# Fitting a helical minibinder to a Poribacteria sorting domain

The surface this binder covers is a patch of beta strands and the loops that join them, with aromatic and aliphatic side chains lying among charged and polar ones. It belongs to a T9SS type A sorting domain-containing protein from a Poribacteria bacterium. The binder, 76 residues long, meets it mainly through its first and third helices. All structures and outcomes here come from computation, and none from experiment.

Target sequence: MEIEPKGKKHVKLGEIKKNQLLQNFPNPFNPETWIPFQLAETADVTIRIHTANGLLVRTLSLGTMAAGVYSTQSQAAYWDGCNDKGESVSSGVYFYTIDTGDFSATRKMLIRK

Starting binder: DDSLFFLFMVILTSNDKQTRKNAREVFKIYAKKMSPSEKKKYKRMFRSIFKVFVEDNLGLTEEKEKEALESLELLD

Backbone model:
């Protein structure tokens, strides 16, 4: 039995569940990319893509997703490089923001055509 | 409600002081009308993009940085 104060000295790898937004791949990309992420708990997931000037380009509504790692092409969010009207966007820097309600994060990506 | 996101991006990126001032004034009006849960949500989102600008050295002057931080405090 431990006689140490509260608090753990070790955290098991692979049992740590955390929310995380990961770097898209490929990056730079043309015309499409995958956006990997991790969820610590079941959540309703939305990814919003904005221009460098803050204008909304695309909303990816992924719906309710279980806790887990979404890191492969078959699991990650997918963006075809088009706005909500289906029009291909121009080369440049874009921001993508994940929103799960209790967690948000932003990363940048580069379209190079 | 991407209008609020756009206002925060104007605060971070515009090189025109009057434009940033106007954006901050509208941002303040929206912040006063938000529920506590909305403030918490937007603060997380805006802090995450602010962090990208700082970490990636995306052209924040000391003035813009201060203005953005003051705007984030409105969501406390």
């Amino acid at each position: 039995m431990e006689i140490e104060p509260k608090g753990k000295k070790h955290v098991k790898l692979g049992e740590i569940k955390k929310n995380q937004l990961l770097q898209n791949f490929p990056n730079p990309f043309n015309p499409e990319t995958w956006i990997p992420f991790q969820l610590a708990e079941t959540a309703d997931v939305t990814i919003r893509i904005h221009t460098a000037n803050g204008l909304l380009v695309r909303t990816l509504s992924l719906g309710t997703m279980a806790a887990g790692v979404y890191s492969t092409q078959s699991q990650a969010a997918y963006w075809d490089g088009c706005n909500d009207k289906g029009e291909s966007v121009s080369s440049g820097v874009y921001f993508y923001t994940i929103d799960t309600g209790d967690f948000s994060a932003t990363r940048k990506m580069l379209i190079r055509k | 409600d991407d209008s609020l996101f756009f206002l925060f991006m104007v605060i971070l990126t515009s090189n025109d002081k009057q434009t940033r001032k106007n954006a901050r004034e509208v941002f303040k009006i929206y912040a006063k009308k938000m529920s506590p849960s909305e403030k918490k949500k937007y603060k997380r989102m805006f802090r995450s993009i602010f962090k990208v600008f700082v970490e990636d050295n995306l052209g924040l002057t000391e003035e813009k940085e201060k203005e953005a931080l003051e705007s984030l405090e409105l969501l406390d």

Each round mutates the current lead, the best binder so far, and is compared with it. The starting design is the first lead.

## Round 1: binder position 5

With asparagine in place of Phe5, the design ranks worse. In the lead, this helix 1 phenylalanine rests against the target's His50, while the variant has no reliable docked position. A short amide probably cannot replace the broad face that an aromatic ring offers a histidine.

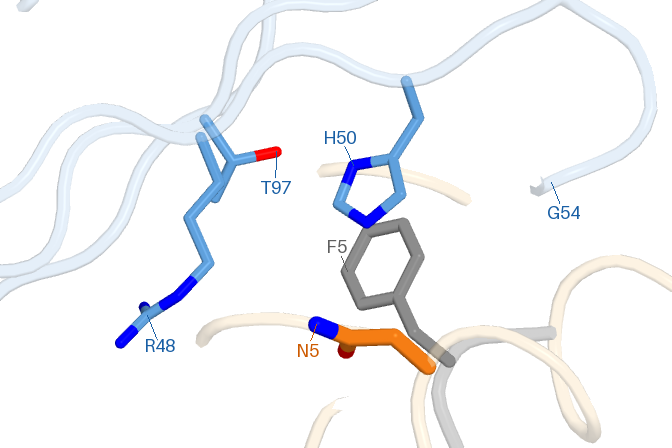
Asparagine in place of binder Phe5, with the old side chain in gray, the new one in orange, and target Arg48, His50, Gly54 and Thr97 in blue. Throughout, dashed lines are the polar contacts of just the one model drawn; some don't hold up in repeat predictions, and the text doesn't count them.

## Round 2: binder position 44

Asparagine in place of Arg44 is expected to give a weaker binder. From helix 3, the arginine reaches a target loop, hydrogen bonding to the backbone of Gly101 and lying against Asp102. The variant's placement is uncertain, but asparagine is likely too short to span that gap, and it brings no positive charge to an acidic neighbour.

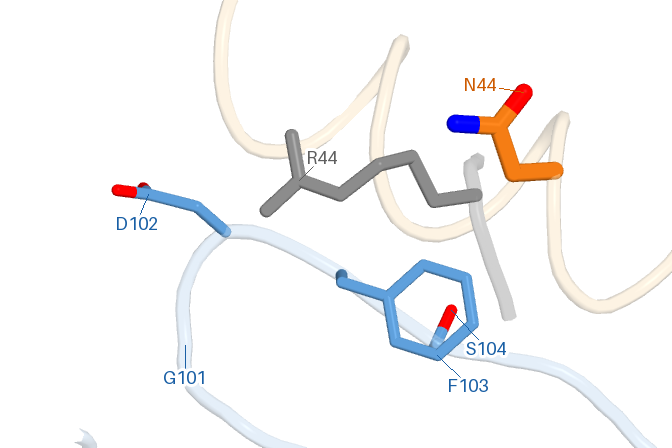
Asparagine in place of binder Arg44, beside the target stretch from Gly101 to Ser104.

## Round 3: binder position 41

Aspartate in place of Lys41 ranks far worse. The lysine, also on helix 3, only grazes the target's Asp99, yet the mutant cannot be docked with confidence. Charge acts at a distance, so I suspect that setting one carboxylate near another costs much more than this light contact would suggest.

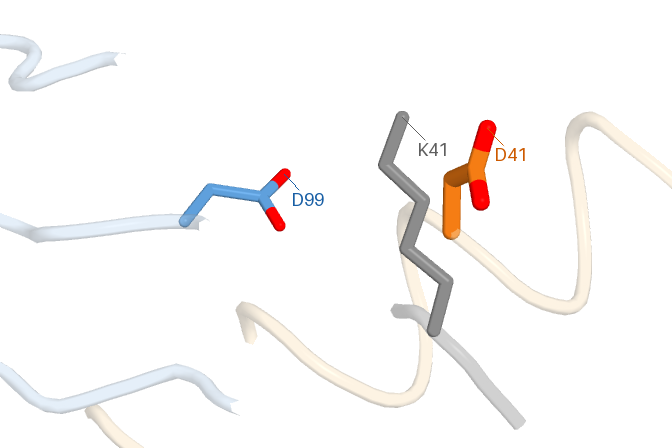
Aspartate in place of binder Lys41, with target Asp99.

## Round 4: binder position 45

Putting glycine in place of Met45 makes the design rank worse, with no well-defined complex. The methionine sits on helix 3 and just brushes the target's Arg48, Ser104 and Thr106. Glycine may leave a gap at the interface, and its flexibility may also loosen the helix.

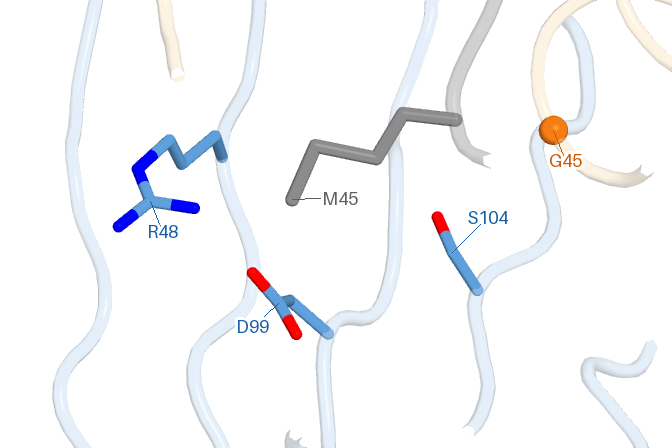
Glycine in place of binder Met45, near target Arg48, Asp99 and Ser104.

## Round 5: binder position 73

Aspartate in place of Glu73 leaves the ranking essentially unchanged. Neither residue makes a lasting contact with the target from this spot on helix 4. The mutation keeps the charge and only shortens the side chain, so the interface presumably has little to respond to. It is not carried forward.

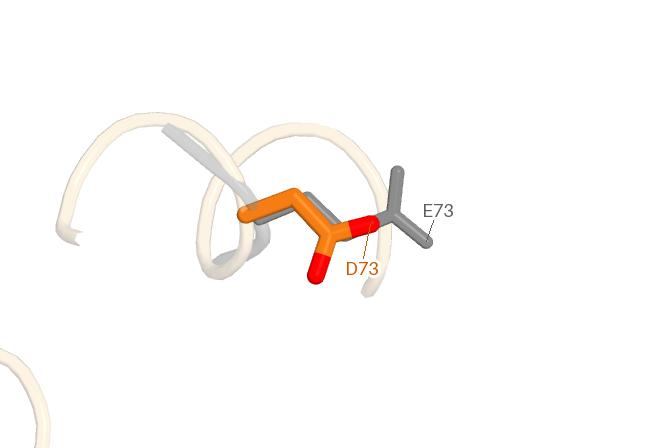
Aspartate in place of binder Glu73, with no target residue near enough to be drawn.

## Round 6: binder position 48

With glutamate in place of Ser48, the design is expected to be a much weaker binder. The serine holds helix 3 close to a target strand, touching Ala105 and hydrogen bonding to Thr106. No dependable arrangement emerges for the variant, and a likely reason is that a long, charged side chain has no room here.

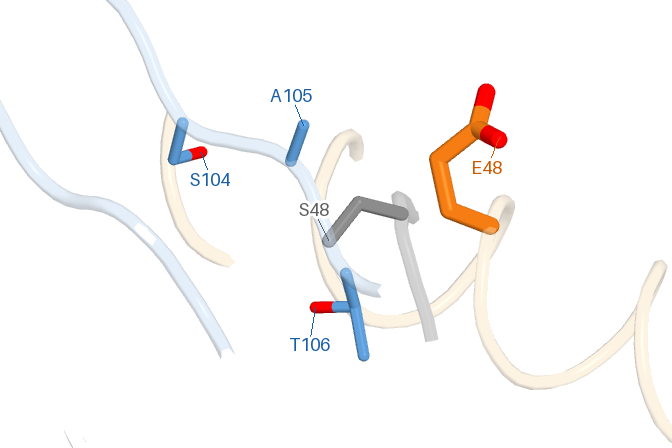
Glutamate in place of binder Ser48, facing target Ser104, Ala105 and Thr106.

## Round 7: binder position 48

Valine in place of Ser48 ranks far worse, and the docking is again unresolved. Valine is uncharged and fairly compact, but it is branched and has no hydroxyl to offer the target's Thr106. Taken with the glutamate, this suggests that the position needs small size, serine's hydrogen bond, or both.

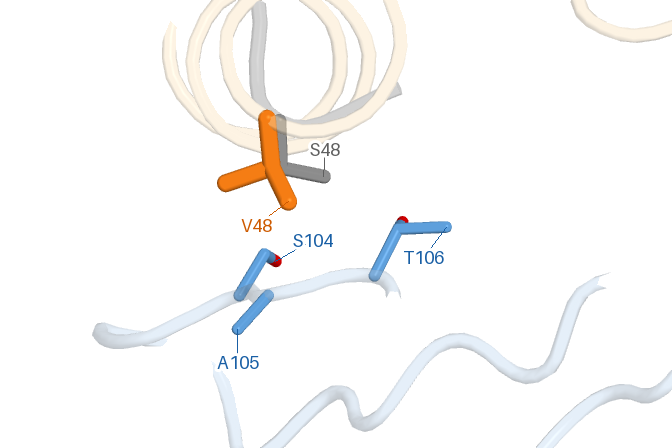
Valine in place of binder Ser48, with the variant overlaid on the earlier design's pose beside target Ser104, Ala105 and Thr106.

## Round 8: binder position 5

Aspartate in place of Phe5 yields a design that ranks worse and has no clear position on the target. Like asparagine, it removes the ring that lies on the target's His50. The similar result with a neutral and a charged substitute points to lost packing as the shared problem.

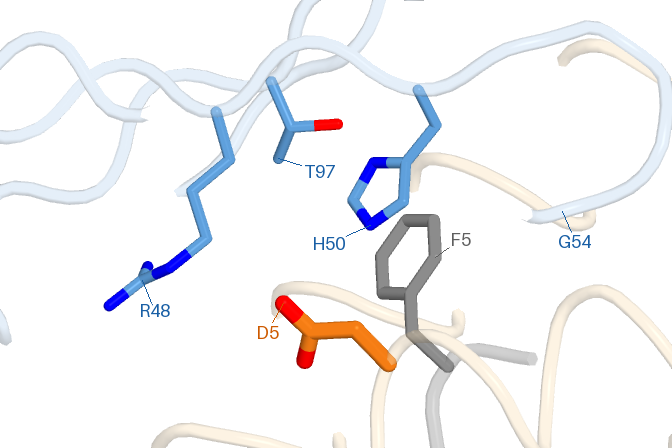
Aspartate in place of binder Phe5, among target Arg48, His50, Gly54 and Thr97.

## Round 9: binder position 45

Lysine in place of Met45 is expected to make a much weaker binder, one that cannot be placed reliably. Lysine roughly preserves methionine's length, so filling the space is apparently not enough. Its charge would sit near the target's Arg48, one of the residues the methionine skims, which could explain why it fares worse than glycine.

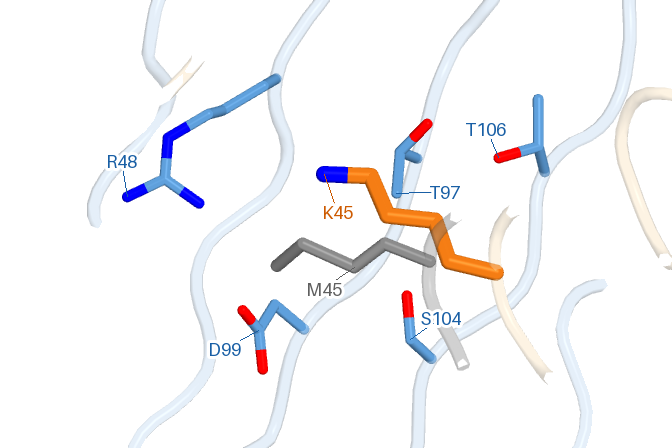
Lysine in place of binder Met45, surrounded by target Arg48, Thr97, Asp99, Ser104 and Thr106.

## Round 10: binder position 53

The design ranks worse with methionine in place of Phe53. This helix 3 phenylalanine leans on the target's Phe95, and the variant's binding mode is uncertain. Methionine is still hydrophobic, so the result hints that a flat, rigid ring suits this spot better than a flexible chain.

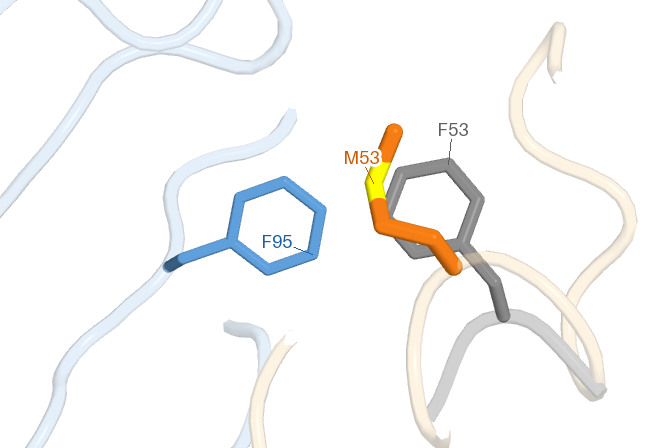
Methionine in place of binder Phe53, next to target Phe95.

## Round 11: binder position 44

Lysine in place of Arg44 ranks worse and gives no trustworthy complex. The charge survives, but the flat guanidinium group does not. Since asparagine also falls short, arginine's reach and hydrogen-bonding geometry probably matter at the target's Gly101 and Asp102.

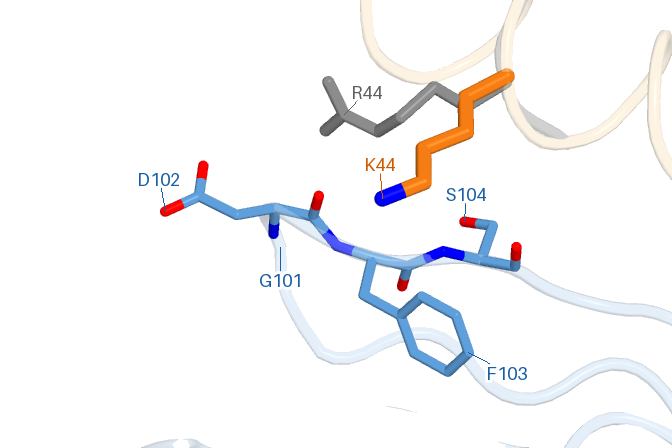
Lysine in place of binder Arg44, with the variant superimposed on the earlier design's pose near target Gly101 to Ser104.

## Round 12: binder positions 9 and 58

Serine in place of Met9, together with aspartate in place of Leu58, is expected to give a weaker binder. In the lead, Met9 on helix 1 touches the target's Asn53, Gly54 and Phe95, while Leu58, in a loop, lies against the target's Phe95 and Lys108. The double mutant finds no settled position. Both mutations take nonpolar surface away from Phe95, a plausible cause, though their effects cannot be separated.

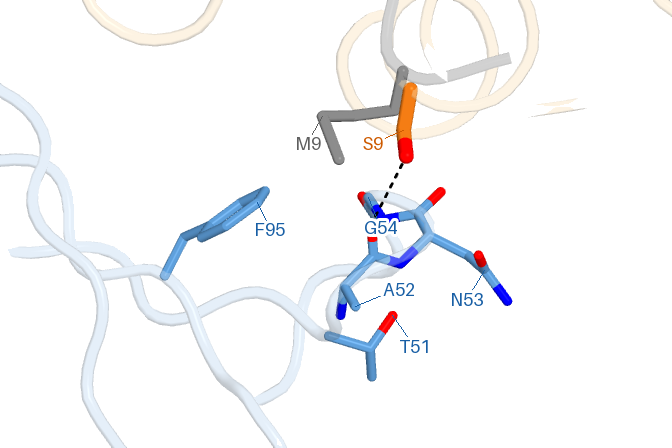
Serine in place of binder Met9, with target Thr51 to Gly54 and Phe95.

## Round 13: binder positions 5 and 9

Tyrosine in place of Phe5 and glutamine in place of Met9 together rank far worse. The original residues cover the target's His50, Asn53, Gly54 and Phe95, and the variant's contacts are too uncertain to read. Each mutation keeps a similar size while adding polarity, which may be costly to bury. Either or both could be responsible.

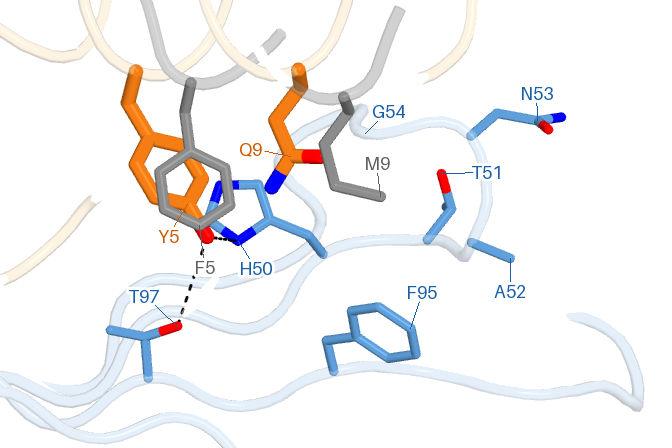
Tyrosine in place of binder Phe5 and glutamine in place of Met9, near target His50 to Gly54, Phe95 and Thr97.

## Round 14: binder position 6

With isoleucine in place of Phe6, the design is expected to be a much stronger binder, and it becomes the current lead. On helix 1, the phenylalanine lies against the target's Leu55, whereas the isoleucine meets Leu56.

The changes spread well beyond this position. The binder's Asp2 gains a salt bridge to the target's Arg48 and a hydrogen bond to Thr59, and the binder's Phe5 now also rests on that arginine. Meanwhile, binder Met9 leaves target Asn53 and Phe95, and binder Ile49 leaves target Thr106. My reading is that the compact, branched side chain lets helix 1 settle into a better position.

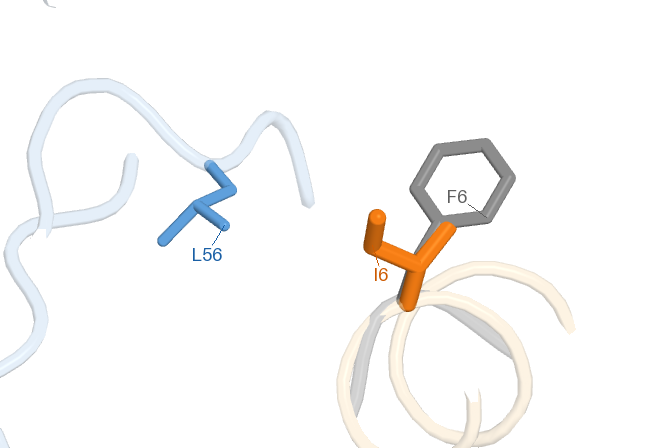
Isoleucine in place of binder Phe6 beside target Leu56, with the old binder overlaid on the new pose.

## Round 15: binder position 53

Tyrosine in place of Phe53 ranks better and is carried forward along with Ile6. In the outgoing lead, the phenylalanine contacts the target's His50, Ala52 and Phe95. Tyrosine keeps the packing on Ala52, gives up the other contacts, and hydrogen bonds to the backbone of target Thr51 and Ala52. It seems to work by retaining the ring that methionine lacks while bringing a hydroxyl within reach of the loop backbone.

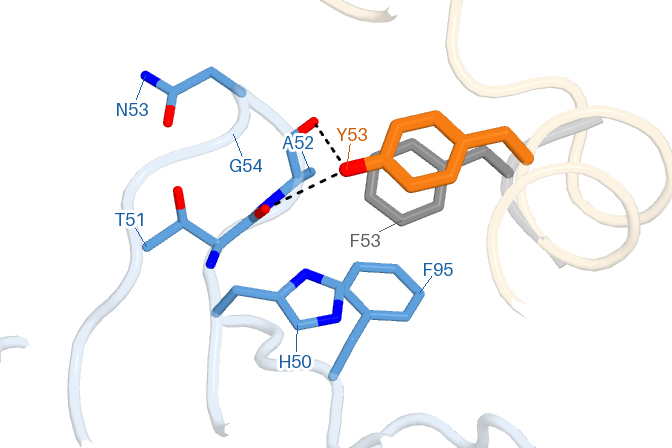
Tyrosine in place of binder Phe53, with target His50 to Gly54 and Phe95.

## Round 16: binder position 6

Leucine in place of Ile6 ranks worse, so isoleucine stays. Both isomers touch the target's Leu56, but with leucine the binder's Asp2 loses its hydrogen bond to target Thr59, and the binder's Thr13 lifts off target Gly54. Isoleucine branches nearer the backbone than either leucine or phenylalanine, and that shape may set how the whole helix lies.

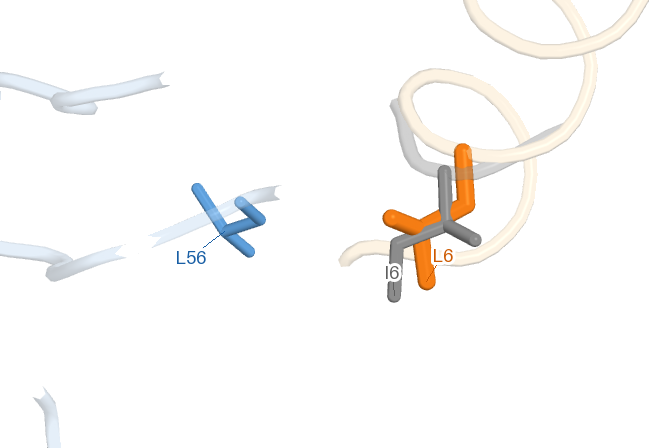
Leucine in place of binder Ile6, against target Leu56.

## Round 17: binder positions 41 and 56

Arginine in place of Lys41, combined with glutamate in place of Asp56, is expected to give a stronger binder, and both are kept. In the outgoing lead, Lys41 lies against the target's Asp99 and Gly101. Arginine holds those contacts and adds a salt bridge to Asp99, consistent with the charge preference suggested in round 3.

Farther along helix 3, glutamate preserves the aspartate's salt bridge to the target's Lys108 and also packs against that lysine and Phe95. The binder's Tyr53 regains contact with target His50 and Phe95 and hydrogen bonds to the histidine, though its backbone bond to Ala52 goes. Longer reach at an unchanged charge may help at both sites, but neither mutation is tested alone.

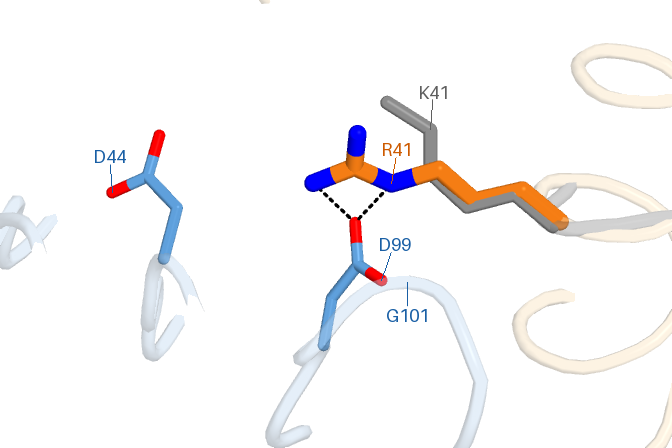
Arginine in place of binder Lys41, with target Asp44, Asp99 and Gly101.

## The best design

The overall best comes from round 17 and carries Ile6, Arg41, Tyr53 and Glu56. It ranks far better than the starting design, and its interface is predicted with confidence.

Final binder: DDSLFILFMVILTSNDKQTRKNAREVFKIYAKKMSPSEKKRYKRMFRSIFKVYVEENLGLTEEKEKEALESLELLD

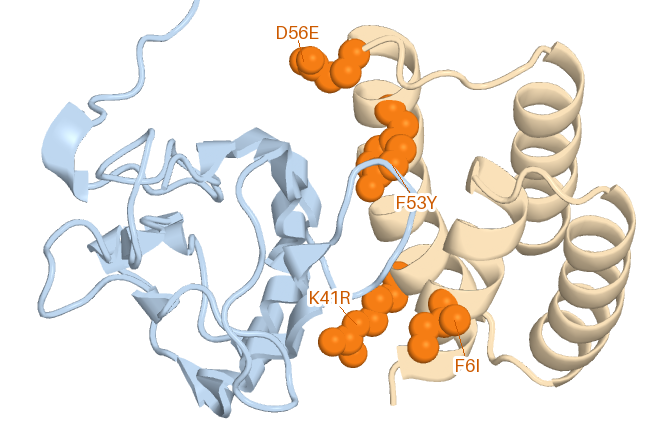
The final complex, with the target in pale blue, the binder in pale orange, and side chains that differ from the start as orange spheres.

## What this target wants from a binder

On helix 1, the predictions favor phenylalanine at position 5, over the target's Arg48, His50 and Leu56, and isoleucine at position 6, against Leu56. In that arrangement, binder Asp2 reaches target Arg48 and Thr59, while binder Met9 and Thr13 cover the target loop at Asn53 and Gly54.

On helix 3, they favor arginine at 44 for the target's Gly101 and Asp102, uncharged methionine at 45 near Thr97 and Asp99, and small, hydrogen-bonding serine at 48 against Ala105 and Thr106. Position 53 does best with tyrosine, whose ring joins binder Val52 and Leu58 around the target's Phe95 and whose hydroxyl can reach the target's His50 and Thr51. Arginine at 41 and glutamate at 56, supported as a pair, complement target Asp99 and Lys108.

The predictions argue against an acid at 41, asparagine or lysine at 44, glycine or lysine at 45, a larger side chain at 48, and a flexible chain at 53. They also disfavor small polar residues at 5, leucine or phenylalanine at 6, and, on the evidence of double mutants only, added polarity at 9 and 58.